Target, a nuclear transport factor 2 family protein from Rhodospirillales: MNTEDRLAAARRYAAYFEALSPETLPDLDRYVTKEVHFRDPFNDFIGRPLMERAFRHMFDLLDDVRFEVHDLACSDRAAYLRWSMIYRRKQGSEQCIEGMSEILLADDGRVQMHIDHWDAAGQLYERLPVLGGLLRLVRRRLQVD
Starting binder, a minibinder of 84 residues: GLSRREIRRAVARMRELSAELLKMGVYEGDAPERPDVVRVLREYVRVIAEVVSPEEMYRALEEGRKEPRELAEVLRRIFDELRQ

Folding the sequences together gives this model.
Amino acid sequence: MNTEDRLAAARRYAAYFEALSPETLPDLDRYVTKEVHFRDPFNDFIGRPLMERAFRHMFDLLDDVRFEVHDLACSDRAAYLRWSMIYRRKQGSEQCIEGMSEILLADDGRVQMHIDHWDAAGQLYERLPVLGGLLRLVRRRLQVD
Amino acid sequence: GLSRREIRRAVARMRELSAELLKMGVYEGDAPERPDVVRVLREYVRVIAEVVSPEEMYRALEEGRKEPRELAEVLRRIFDELRQ
Repeated sequence: MNTEDRLAAARRYAAYFEALSPETLPDLDRYVTKEVHFRDPFNDFIGRPLMERAFRHMFDLLDDVRFEVHDLACSDRAAYLRWSMIYRRKQGSEQCIEGMSEILLADDGRVQMHIDHWDAAGQLYERLPVLGGLLRLVRRRLQVD
Repeated sequence: GLSRREIRRAVARMRELSAELLKMGVYEGDAPERPDVVRVLREYVRVIAEVVSPEEMYRALEEGRKEPRELAEVLRRIFDELRQ
């Protein structure tokens, strides 16, 4: 796959993710291979059915989830997306996670690898009551002066 | 005192346990009474107790009581049991 085709496929995938909802999630088979490798801070698995289940679980846990893709770049091998995920807690305020995705495309333009890179500790873990403050306290002992 | 390697190991473990809690749906103190959640919280408290003083722990627990969340109460029970 050349760089132009990779960029076009990555743009289609980004548009799909910006439209992702419980209703569009079944369309995943048009965008990822059957044996897609998906990884994020919580998940590492192979298989489109597992990827669909992981995102459905996310929609069950969180309200008003949406993605905004802000930038896209391609190398000779991969595509990279910079995005925000915006959501609400069931009993809380709007939250935002900033991240990047590393995407490998199959020859047919479907995604065969999707790896999310984002700081779960700074954006989620340190927000847990009591535990977040303690994690931050202990982590600070490792900071460079 | 603890070495930097020991502290680094504790931070890594605390991050792993935080990820488990989030996957279980424990988010900003939601509903921590499920037995599977309590099991993870017990391990988390055990790791914390190795690297944080009781005074630091009780201070964090008191700060957590300012929010309408049950997590601080469950963690306090676990920590008190650990100290017995």

Proteins of this family typically share a compact fold in which helices pack against a curved β-sheet. The structures and the effects on binding described here were all computed, read from a prediction model's view of the interface, and none was measured.

The starting design was modelled against a largely greasy surface near the C-terminal end of the target. Its center was a run of target leucines (Leu128, Leu131, Leu134, Leu135 and Leu137) together with Val130 and Val138. Tyr125 lay along one side, and Arg139, Arg141 and Leu142 closed the far end. The binder met this surface with four helices. Helix 1 supplied most of the contacts, from Arg4 through Met14 to Leu22. Helix 2 added Tyr44, Ile48 and Val51, helix 3 added Glu56 and Met57, and helix 4 added Leu71 and Ala72. The one salt bridge ran from the binder's Glu56 to the target's Arg141.

The first mutant carried E28P, in the loop after helix 1. With E28P, the binder likely ranked below the best design so far, which remained the starting design. Glu28 had made no steady contact with the target, and the model could not place Pro28 with confidence. Proline stiffens a backbone, so the loop may have been disturbed, but the contacts themselves did not explain the loss.

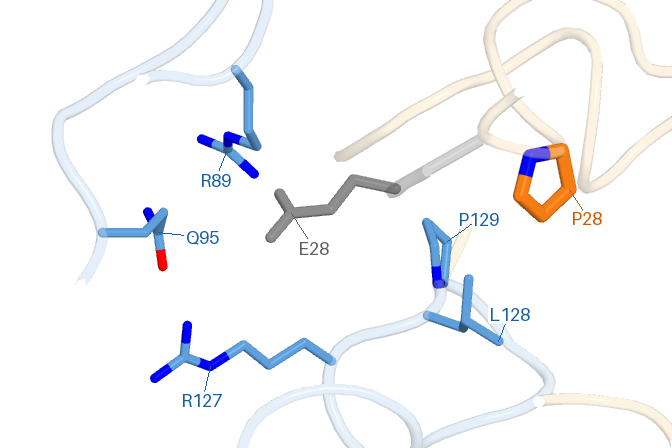
The E28P mutation, with the old side chain in gray, the new one in orange and target residues Arg89, Gln95, Arg127, Leu128 and Pro129 in blue; the mutant is laid onto the earlier design's pose. Dashes in these pictures mark polar contacts in a single prediction; only those that persist from model to model count as bonds in the text.

The next mutant, again built on the starting design, combined E28K in the same loop with E56L in helix 3. Once both were in the sequence, affinity was predicted to be far lower, and the starting design was kept. Glu56 had packed on the target's Leu137 and formed the salt bridge with its Arg141. Leucine has no charge with which to replace that bridge, a likely part of the loss. Neither new side chain was placed reliably, however, and the two effects could not be separated.

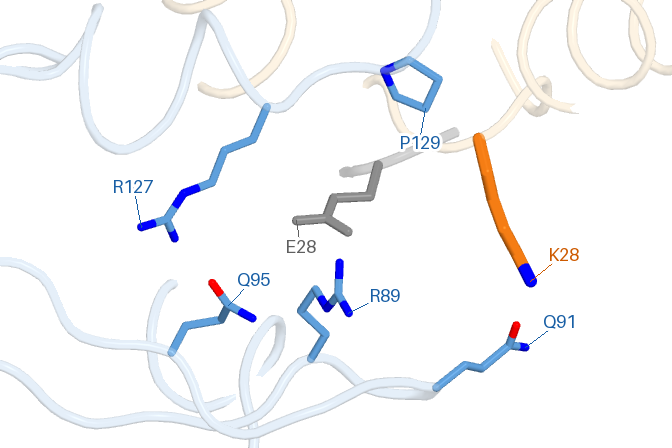
The E28K mutation near target residues Arg89, Gln91, Gln95, Arg127 and Pro129, with the mutant laid onto the earlier design's pose.

Y27K, in the loop, and Y44F, in helix 2, were then tried together on the starting design. The entry for this variant carried the verdict of a severely impaired binder, as predicted, and it was set aside. Tyr27 had no steady contact with the target, while Tyr44 had packed on the target's Leu131. Phenylalanine keeps the ring and loses only the hydroxyl, so the size of the drop was surprising. With neither replacement confidently positioned, the contacts did not explain it.

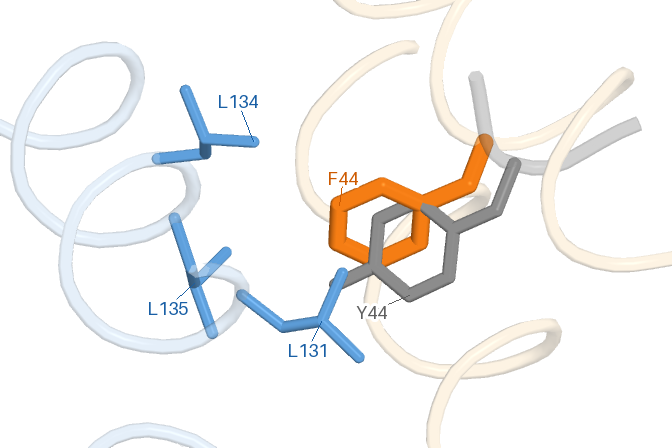
The Y44F mutation beside target residues Leu131, Leu134 and Leu135.

The following mutant carried L75R, in helix 4. Under L75R, binding to the target was predicted to be far worse, so the starting design still stood. Leu75 had only grazed the target's Val130 and Leu131, yet it lay at a greasy part of the surface. Placing a positive charge there was probably unfavorable, although the model gave no dependable position for Arg75.

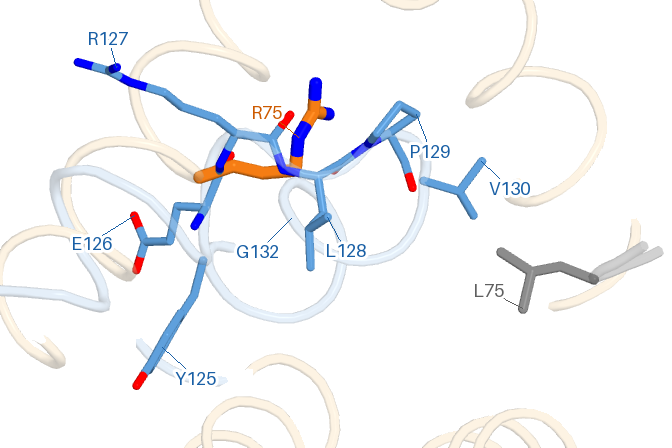
The L75R mutation, laid onto the earlier design's pose, with target residues Tyr125, Glu126, Arg127, Leu128, Pro129, Val130 and Gly132.

Another mutant of the starting design paired E28K with Y44L. In their presence, predicted binding to the target appeared diminished, and the pair was not carried forward. Lys28 came only marginally near the target's Asp60 and Leu61. At position 44, leucine kept just a slight touch on the target's Leu131, where tyrosine had packed properly. The binder's Met57 also lost its packing on Leu134. The weaker hold of the smaller, non-aromatic side chain may have contributed, but the pair left the shares unresolved.

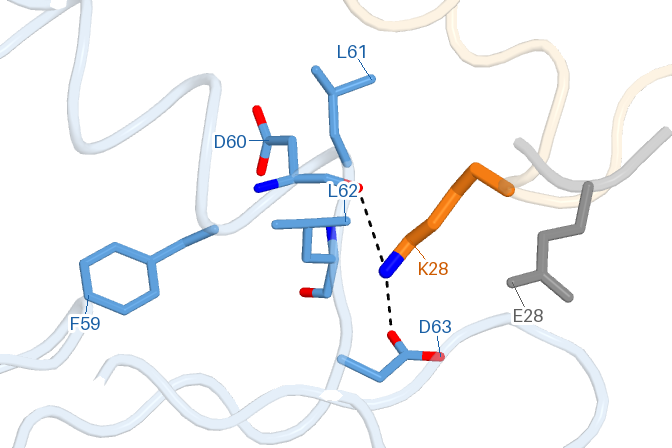
The E28K mutation in the E28K/Y44L mutant, with the old binder laid onto the new pose and target residues Phe59, Asp60, Leu61, Leu62 and Asp63.

A19V, in helix 1, and L61Y, in helix 3, came next. Judged against the best design so far, still the starting one, the pair was predicted to confer strongly diminished binding. Ala19 had packed on the target's Tyr125, and Leu61 had lightly met its Val130. Neither replacement had a trustworthy position in the model, so the contacts could not show which mutation did the harm, or how.

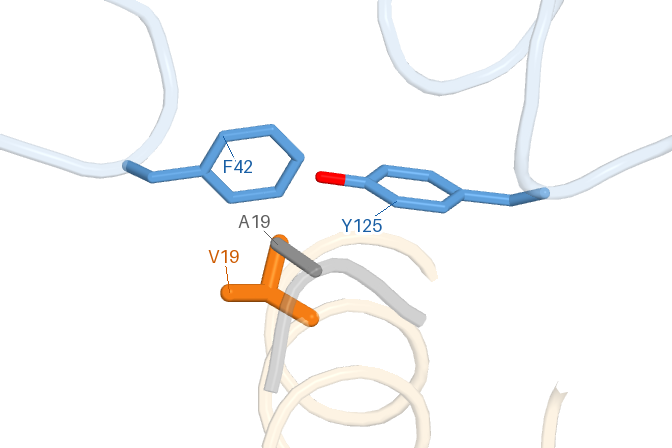
The A19V mutation near target residues Phe42 and Tyr125.

The next mutant of the starting design joined M14F, in helix 1, to Y27V, in the loop. With M14F and Y27V, the binder likely ranked far below the best design so far, which was retained. Met14 had packed on three target residues, Leu134, Leu135 and Val138, whereas Tyr27 had no steady contact. Phenylalanine is greasy too, but it is more rigid than methionine and may have fitted this crowded spot poorly. That remained a guess, because the model was unsure where either new residue lay.

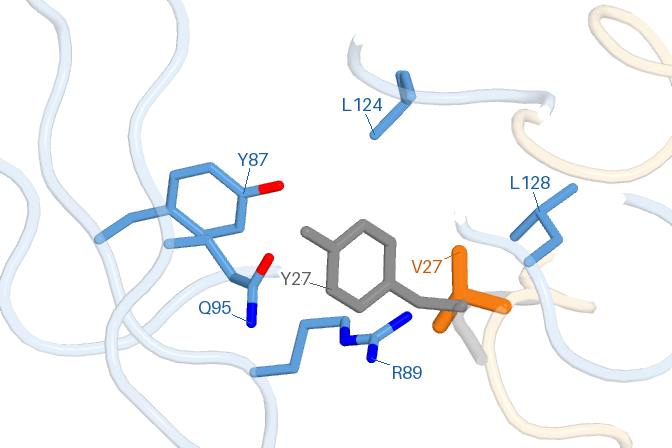
The Y27V mutation near target residues Tyr87, Arg89, Gln95, Leu124 and Leu128.

Two helix 1 mutations, R15E and S18L, were then made together in the starting design. Once they were in the sequence, affinity was predicted to be higher, and this mutant became the best design so far. Arg15 had packed on the target's Ala121, Tyr125 and Leu135, with its positive charge close to that of the target's Arg139. Glu15 kept Tyr125 and Leu135. Ser18 had packed on Tyr125 alone, while Leu18 reached Leu131 and Leu135 as well. Less charge repulsion and more greasy contact would both fit the gain, though the pair did not divide the credit. Met57 lost its packing on Leu134 without undoing the benefit.

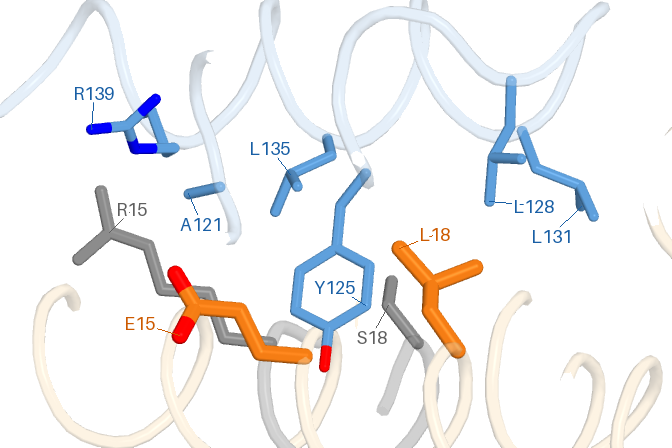
The R15E and S18L mutations with target residues Ala121, Tyr125, Leu128, Leu131, Leu135 and Arg139.

L22V, near the end of helix 1, was tested on that new background. The entry for the L22V variant carried the verdict of an improved binder, by prediction, and it became the best design so far. Leu22 had packed on the target's Tyr125 and Leu128. Val22 kept Leu128 and exchanged Tyr125 for Phe42. The neighboring Lys23 gained more: its side chain hydrogen-bonded to the backbone of Phe42 and packed on that residue, and its backbone hydrogen-bonded to His57. The smaller valine may have let this end of the helix settle closer to the target.

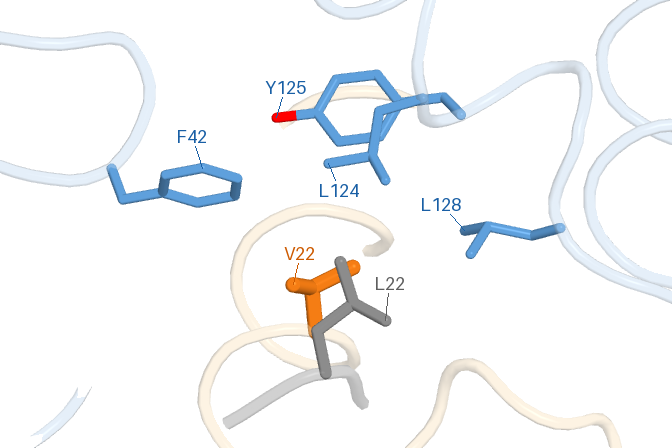
The L22V mutation with target residues Phe42, Leu124, Tyr125 and Leu128.

A19R, in helix 1, and Y58R, in helix 3, were added to this design together. Under the two mutations, binding to the target was predicted to be worse, and they were not kept. Ala19 now packed on the target's Phe42. Arg19 did too, and its side chain also hydrogen-bonded to the backbone of Pro41 and Phe42. Lys23, however, lost all its contacts with Phe42 and His57. Position 58 made no steady contact before or after, so the contacts did not settle which change was responsible.

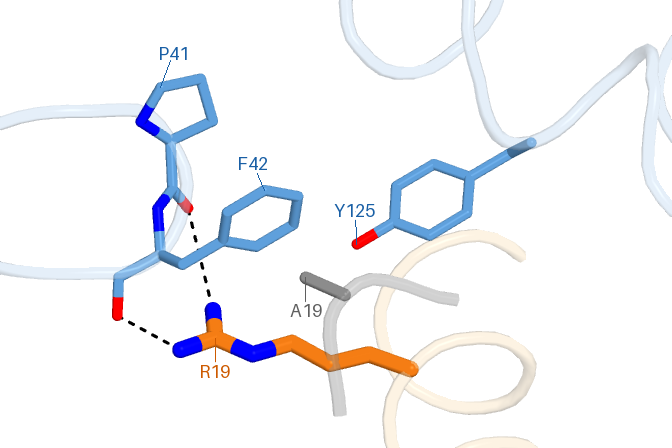
The A19R mutation in the A19R/Y58R mutant, with target residues Pro41, Phe42 and Tyr125.

R8K, in helix 1, was the next mutation tried on the L22V design. In its presence, predicted binding to the target appeared unaffected, and the best design so far was left as it was. Both Arg8 and Lys8 packed on the target's Leu142. The two side chains are long and positively charged, which probably explains why one could stand in for the other.

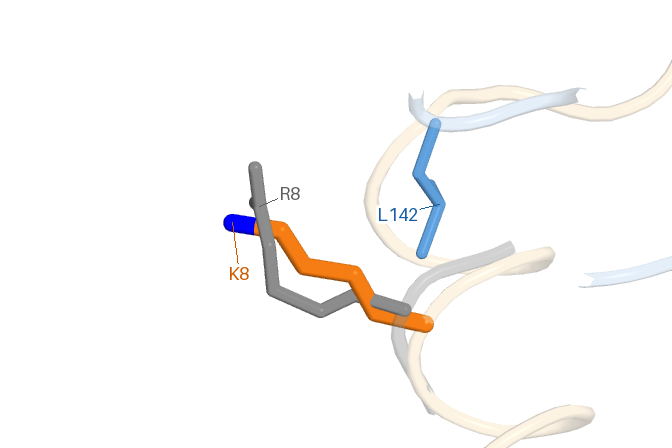
The R8K mutation beside target residue Leu142.

L18A then changed a residue introduced earlier in helix 1. Judged against the best design so far, L18A was predicted to confer diminished binding to the target, and Leu18 was retained. Leucine had packed on the target's Tyr125, Leu131 and Leu135, and alanine held only Tyr125. Lost greasy contact is the likeliest reason. The backbone hydrogen bond from Lys23 to His57 also disappeared, as did the one from the Tyr44 side chain to the backbone of Leu135.

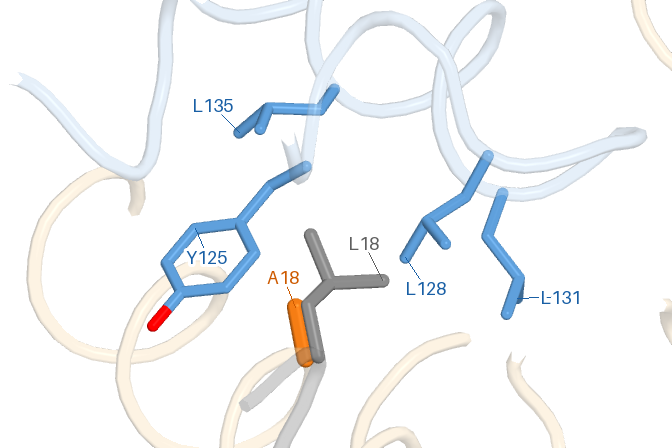
The L18A mutation with target residues Tyr125, Leu128, Leu131 and Leu135.

The next mutant put E56L, in helix 3, together with L75V, in helix 4. With E56L and L75V, the binder likely ranked far below the best design so far, which was unchanged. Glu56 still held its salt bridge with the target's Arg141, and leucine could not have kept it. Leu75 had only brushed Val130, Leu131 and Leu134. Neither new side chain was confidently placed, so the loss of the salt bridge was a plausible cause, not an isolated one.

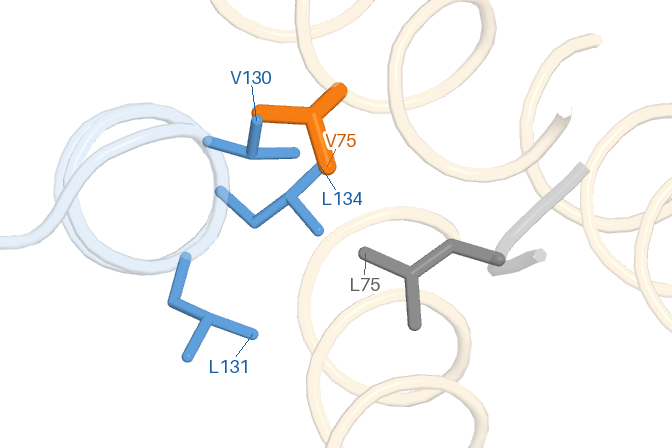
The L75V mutation, laid onto the earlier design's pose, with target residues Val130, Leu131 and Leu134.

E28F, in the loop, and I48A, in helix 2, followed. Once both were in the sequence, affinity was predicted to be lower, and neither was carried forward. In the best design so far, Glu28 packed on the target's Arg89 and Lys90, formed a salt bridge with Arg89, and hydrogen-bonded through its side chain to the backbone of Lys90. Phe28 turned to Leu61 and Leu62 instead. Ile48 had packed on Leu134 and Val138, while Ala48 barely met Val138. Lost charge pairing and lost greasy contact could both have counted.

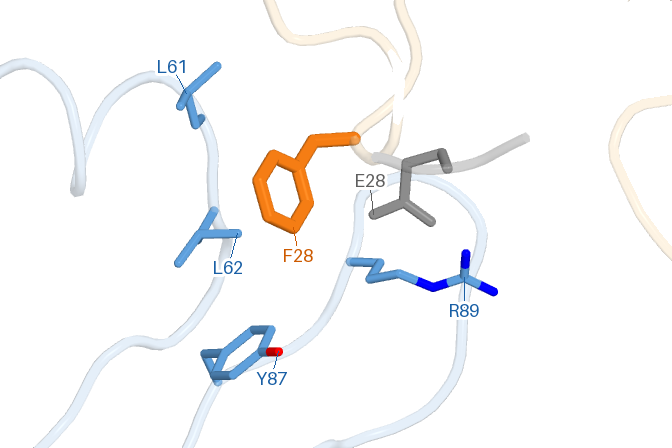
The E28F mutation, with the old binder laid onto the new pose and target residues Leu61, Leu62, Tyr87 and Arg89.

A19R was then tested alone. The entry for the A19R variant carried the verdict of an equivalent binder, as predicted, so the best design so far stood. Arg19 again packed on the target's Phe42 and hydrogen-bonded through its side chain to the backbone of Pro41 and Phe42. Lys23 again lost its contacts, and the new bonds may have offset them. Since A19R alone was predicted to be neutral, the earlier loss pointed to Y58R or to the combination, though no contact at position 58 showed why.

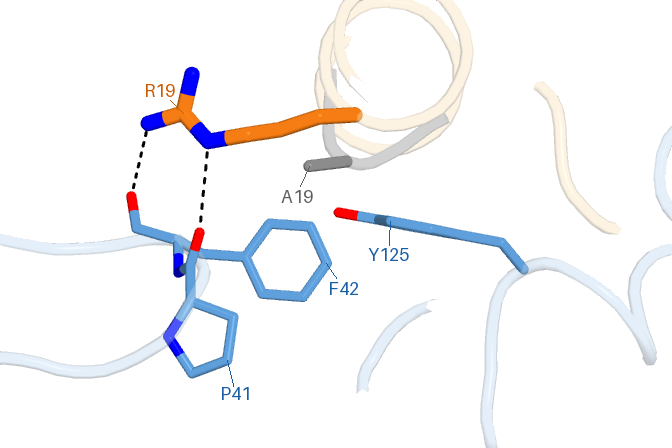
The A19R mutation on its own, with target residues Pro41, Phe42 and Tyr125.

Next came E15V and L21K, both in helix 1. Under this pair, binding to the target was predicted to be far worse, and both were dropped. Val15 packed on the target's Tyr125 and Leu135, one residue more than Glu15, and Lys21 packed on Leu131, which Leu21 had hardly reached. Ala19 lost Phe42, Val22 lost Leu128, and Lys23 lost its backbone bond to His57. With contacts both gained and lost, the size of the drop was not explained.

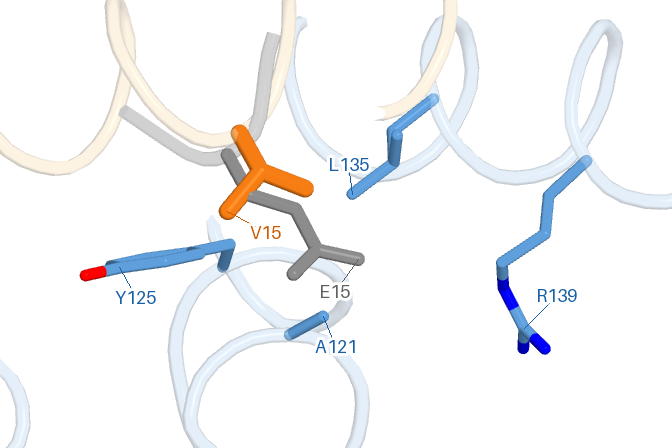
The E15V mutation with target residues Ala121, Tyr125, Leu135 and Arg139.

E28W returned to the loop as a single mutation. In its presence, predicted binding to the target appeared diminished, and Glu28 was kept. Trp28 packed on the target's Leu61 and Leu62 but gave up the salt bridge with Arg89 and the bond to the backbone of Lys90. The binder's Tyr27 was displaced from Leu61 and Leu62 and packed on Arg89 instead. Greasy contact apparently did not repay the lost charge pairing.

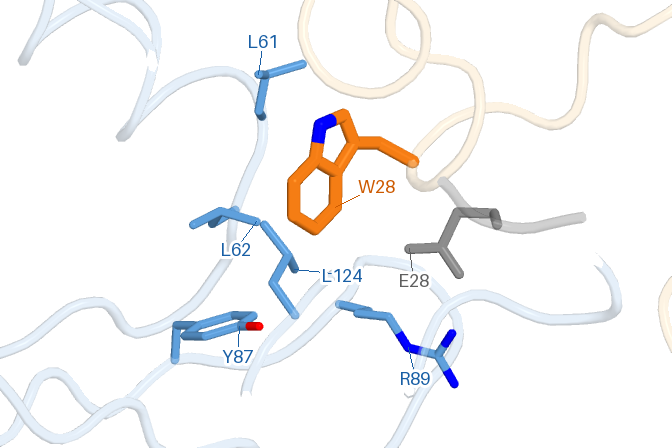
The E28W mutation, with the old binder laid onto the new pose and target residues Leu61, Leu62, Tyr87, Arg89 and Leu124.

R34N, in the loop before helix 2, was the next mutation. Judged against the best design so far, R34N was predicted to confer no change in binding to the target, and the design stayed as it was. Neither Arg34 nor Asn34 made steady contact with the target, which fits the neutral result. Small shifts elsewhere, at Val22 and Tyr27, did not alter the outcome.

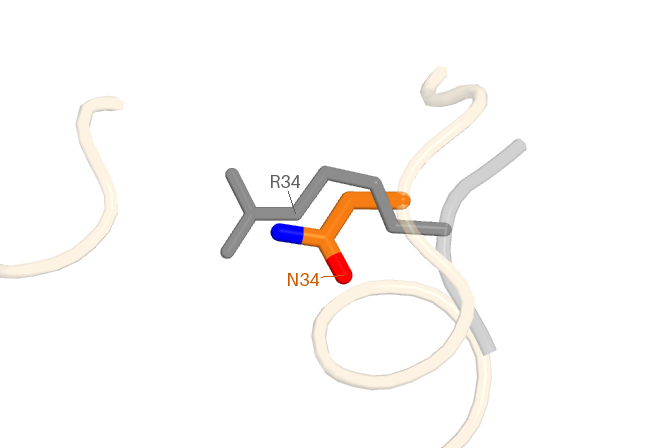
The R34N mutation, at a position with no target residue close enough to be drawn.

A60V, in helix 3, and P68S, in the loop before helix 4, were made together in the L22V design. With A60V and P68S, the binder likely ranked above the best design so far and took its place. Ala60 had only skimmed the target's Leu134 and Leu137, whereas Val60 packed on both and on Gly133. Ser68 gave up proline's packing on Pro129 for a faint touch on Val130, while Leu75 gained packing on Val130. The larger greasy side chain at 60 probably helped, but the share of P68S was not isolated.

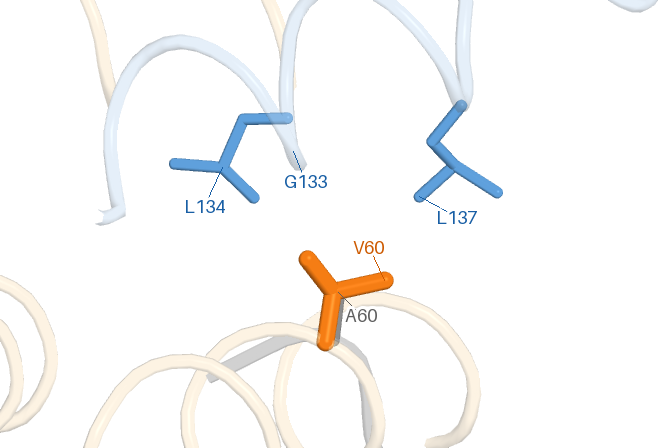
The A60V mutation with target residues Gly133, Leu134 and Leu137.

That mutant was the overall best, predicted to be a far better binder than the starting design. It carried R15E, S18L, L22V, A60V and P68S.

Final binder: GLSRREIRRAVARMEELLAELVKMGVYEGDAPERPDVVRVLREYVRVIAEVVSPEEMYRVLEEGRKESRELAEVLRRIFDELRQ

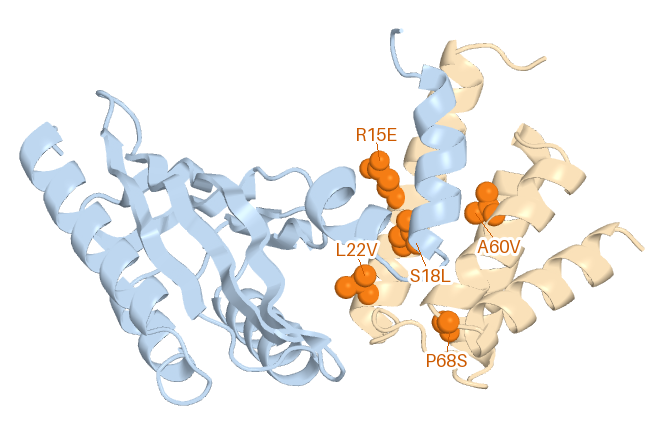
The whole final complex, with the target in pale blue, the binder in pale orange and the side chains that differ from the starting design as orange spheres.

The predictions favored a binder that covers the target's leucine-rich surface with greasy side chains of the right size and sets charges at its edges. In helix 1, position 18 called for leucine, since alanine alone lowered predicted binding. Valine was preferred to leucine at 22, so larger was not always better. Glutamate at 15 suited the design, but it arrived with S18L and was replaced only alongside L21K, so its own share is uncertain. Position 19 accepted alanine or arginine, and position 8 accepted arginine or lysine.

Across the other helices, tyrosine at 44, isoleucine at 48 and valine at 60 appeared useful against Leu131, Leu134, Val138 and their neighbors, although each was tested only in pairs. Leucine at 75 deserved protection, because arginine there was strongly unfavorable by itself.

Two glutamates served the edges. Glu56 faced Arg141, and both mutants that replaced it with leucine fell far behind, each with a second mutation present. Glu28 came to pair with Arg89. Proline and tryptophan each lowered predicted binding there on their own, and lysine and phenylalanine appeared only in weaker pairs.

The predictions therefore advised against placing a positive charge at position 75, trading the edge glutamates for greasy side chains, or trimming leucine 18. They also advised caution with residues that seem idle. R34N was harmless at a position without contacts, yet E28P was not, even though Glu28 had no steady contact when that mutation was tried.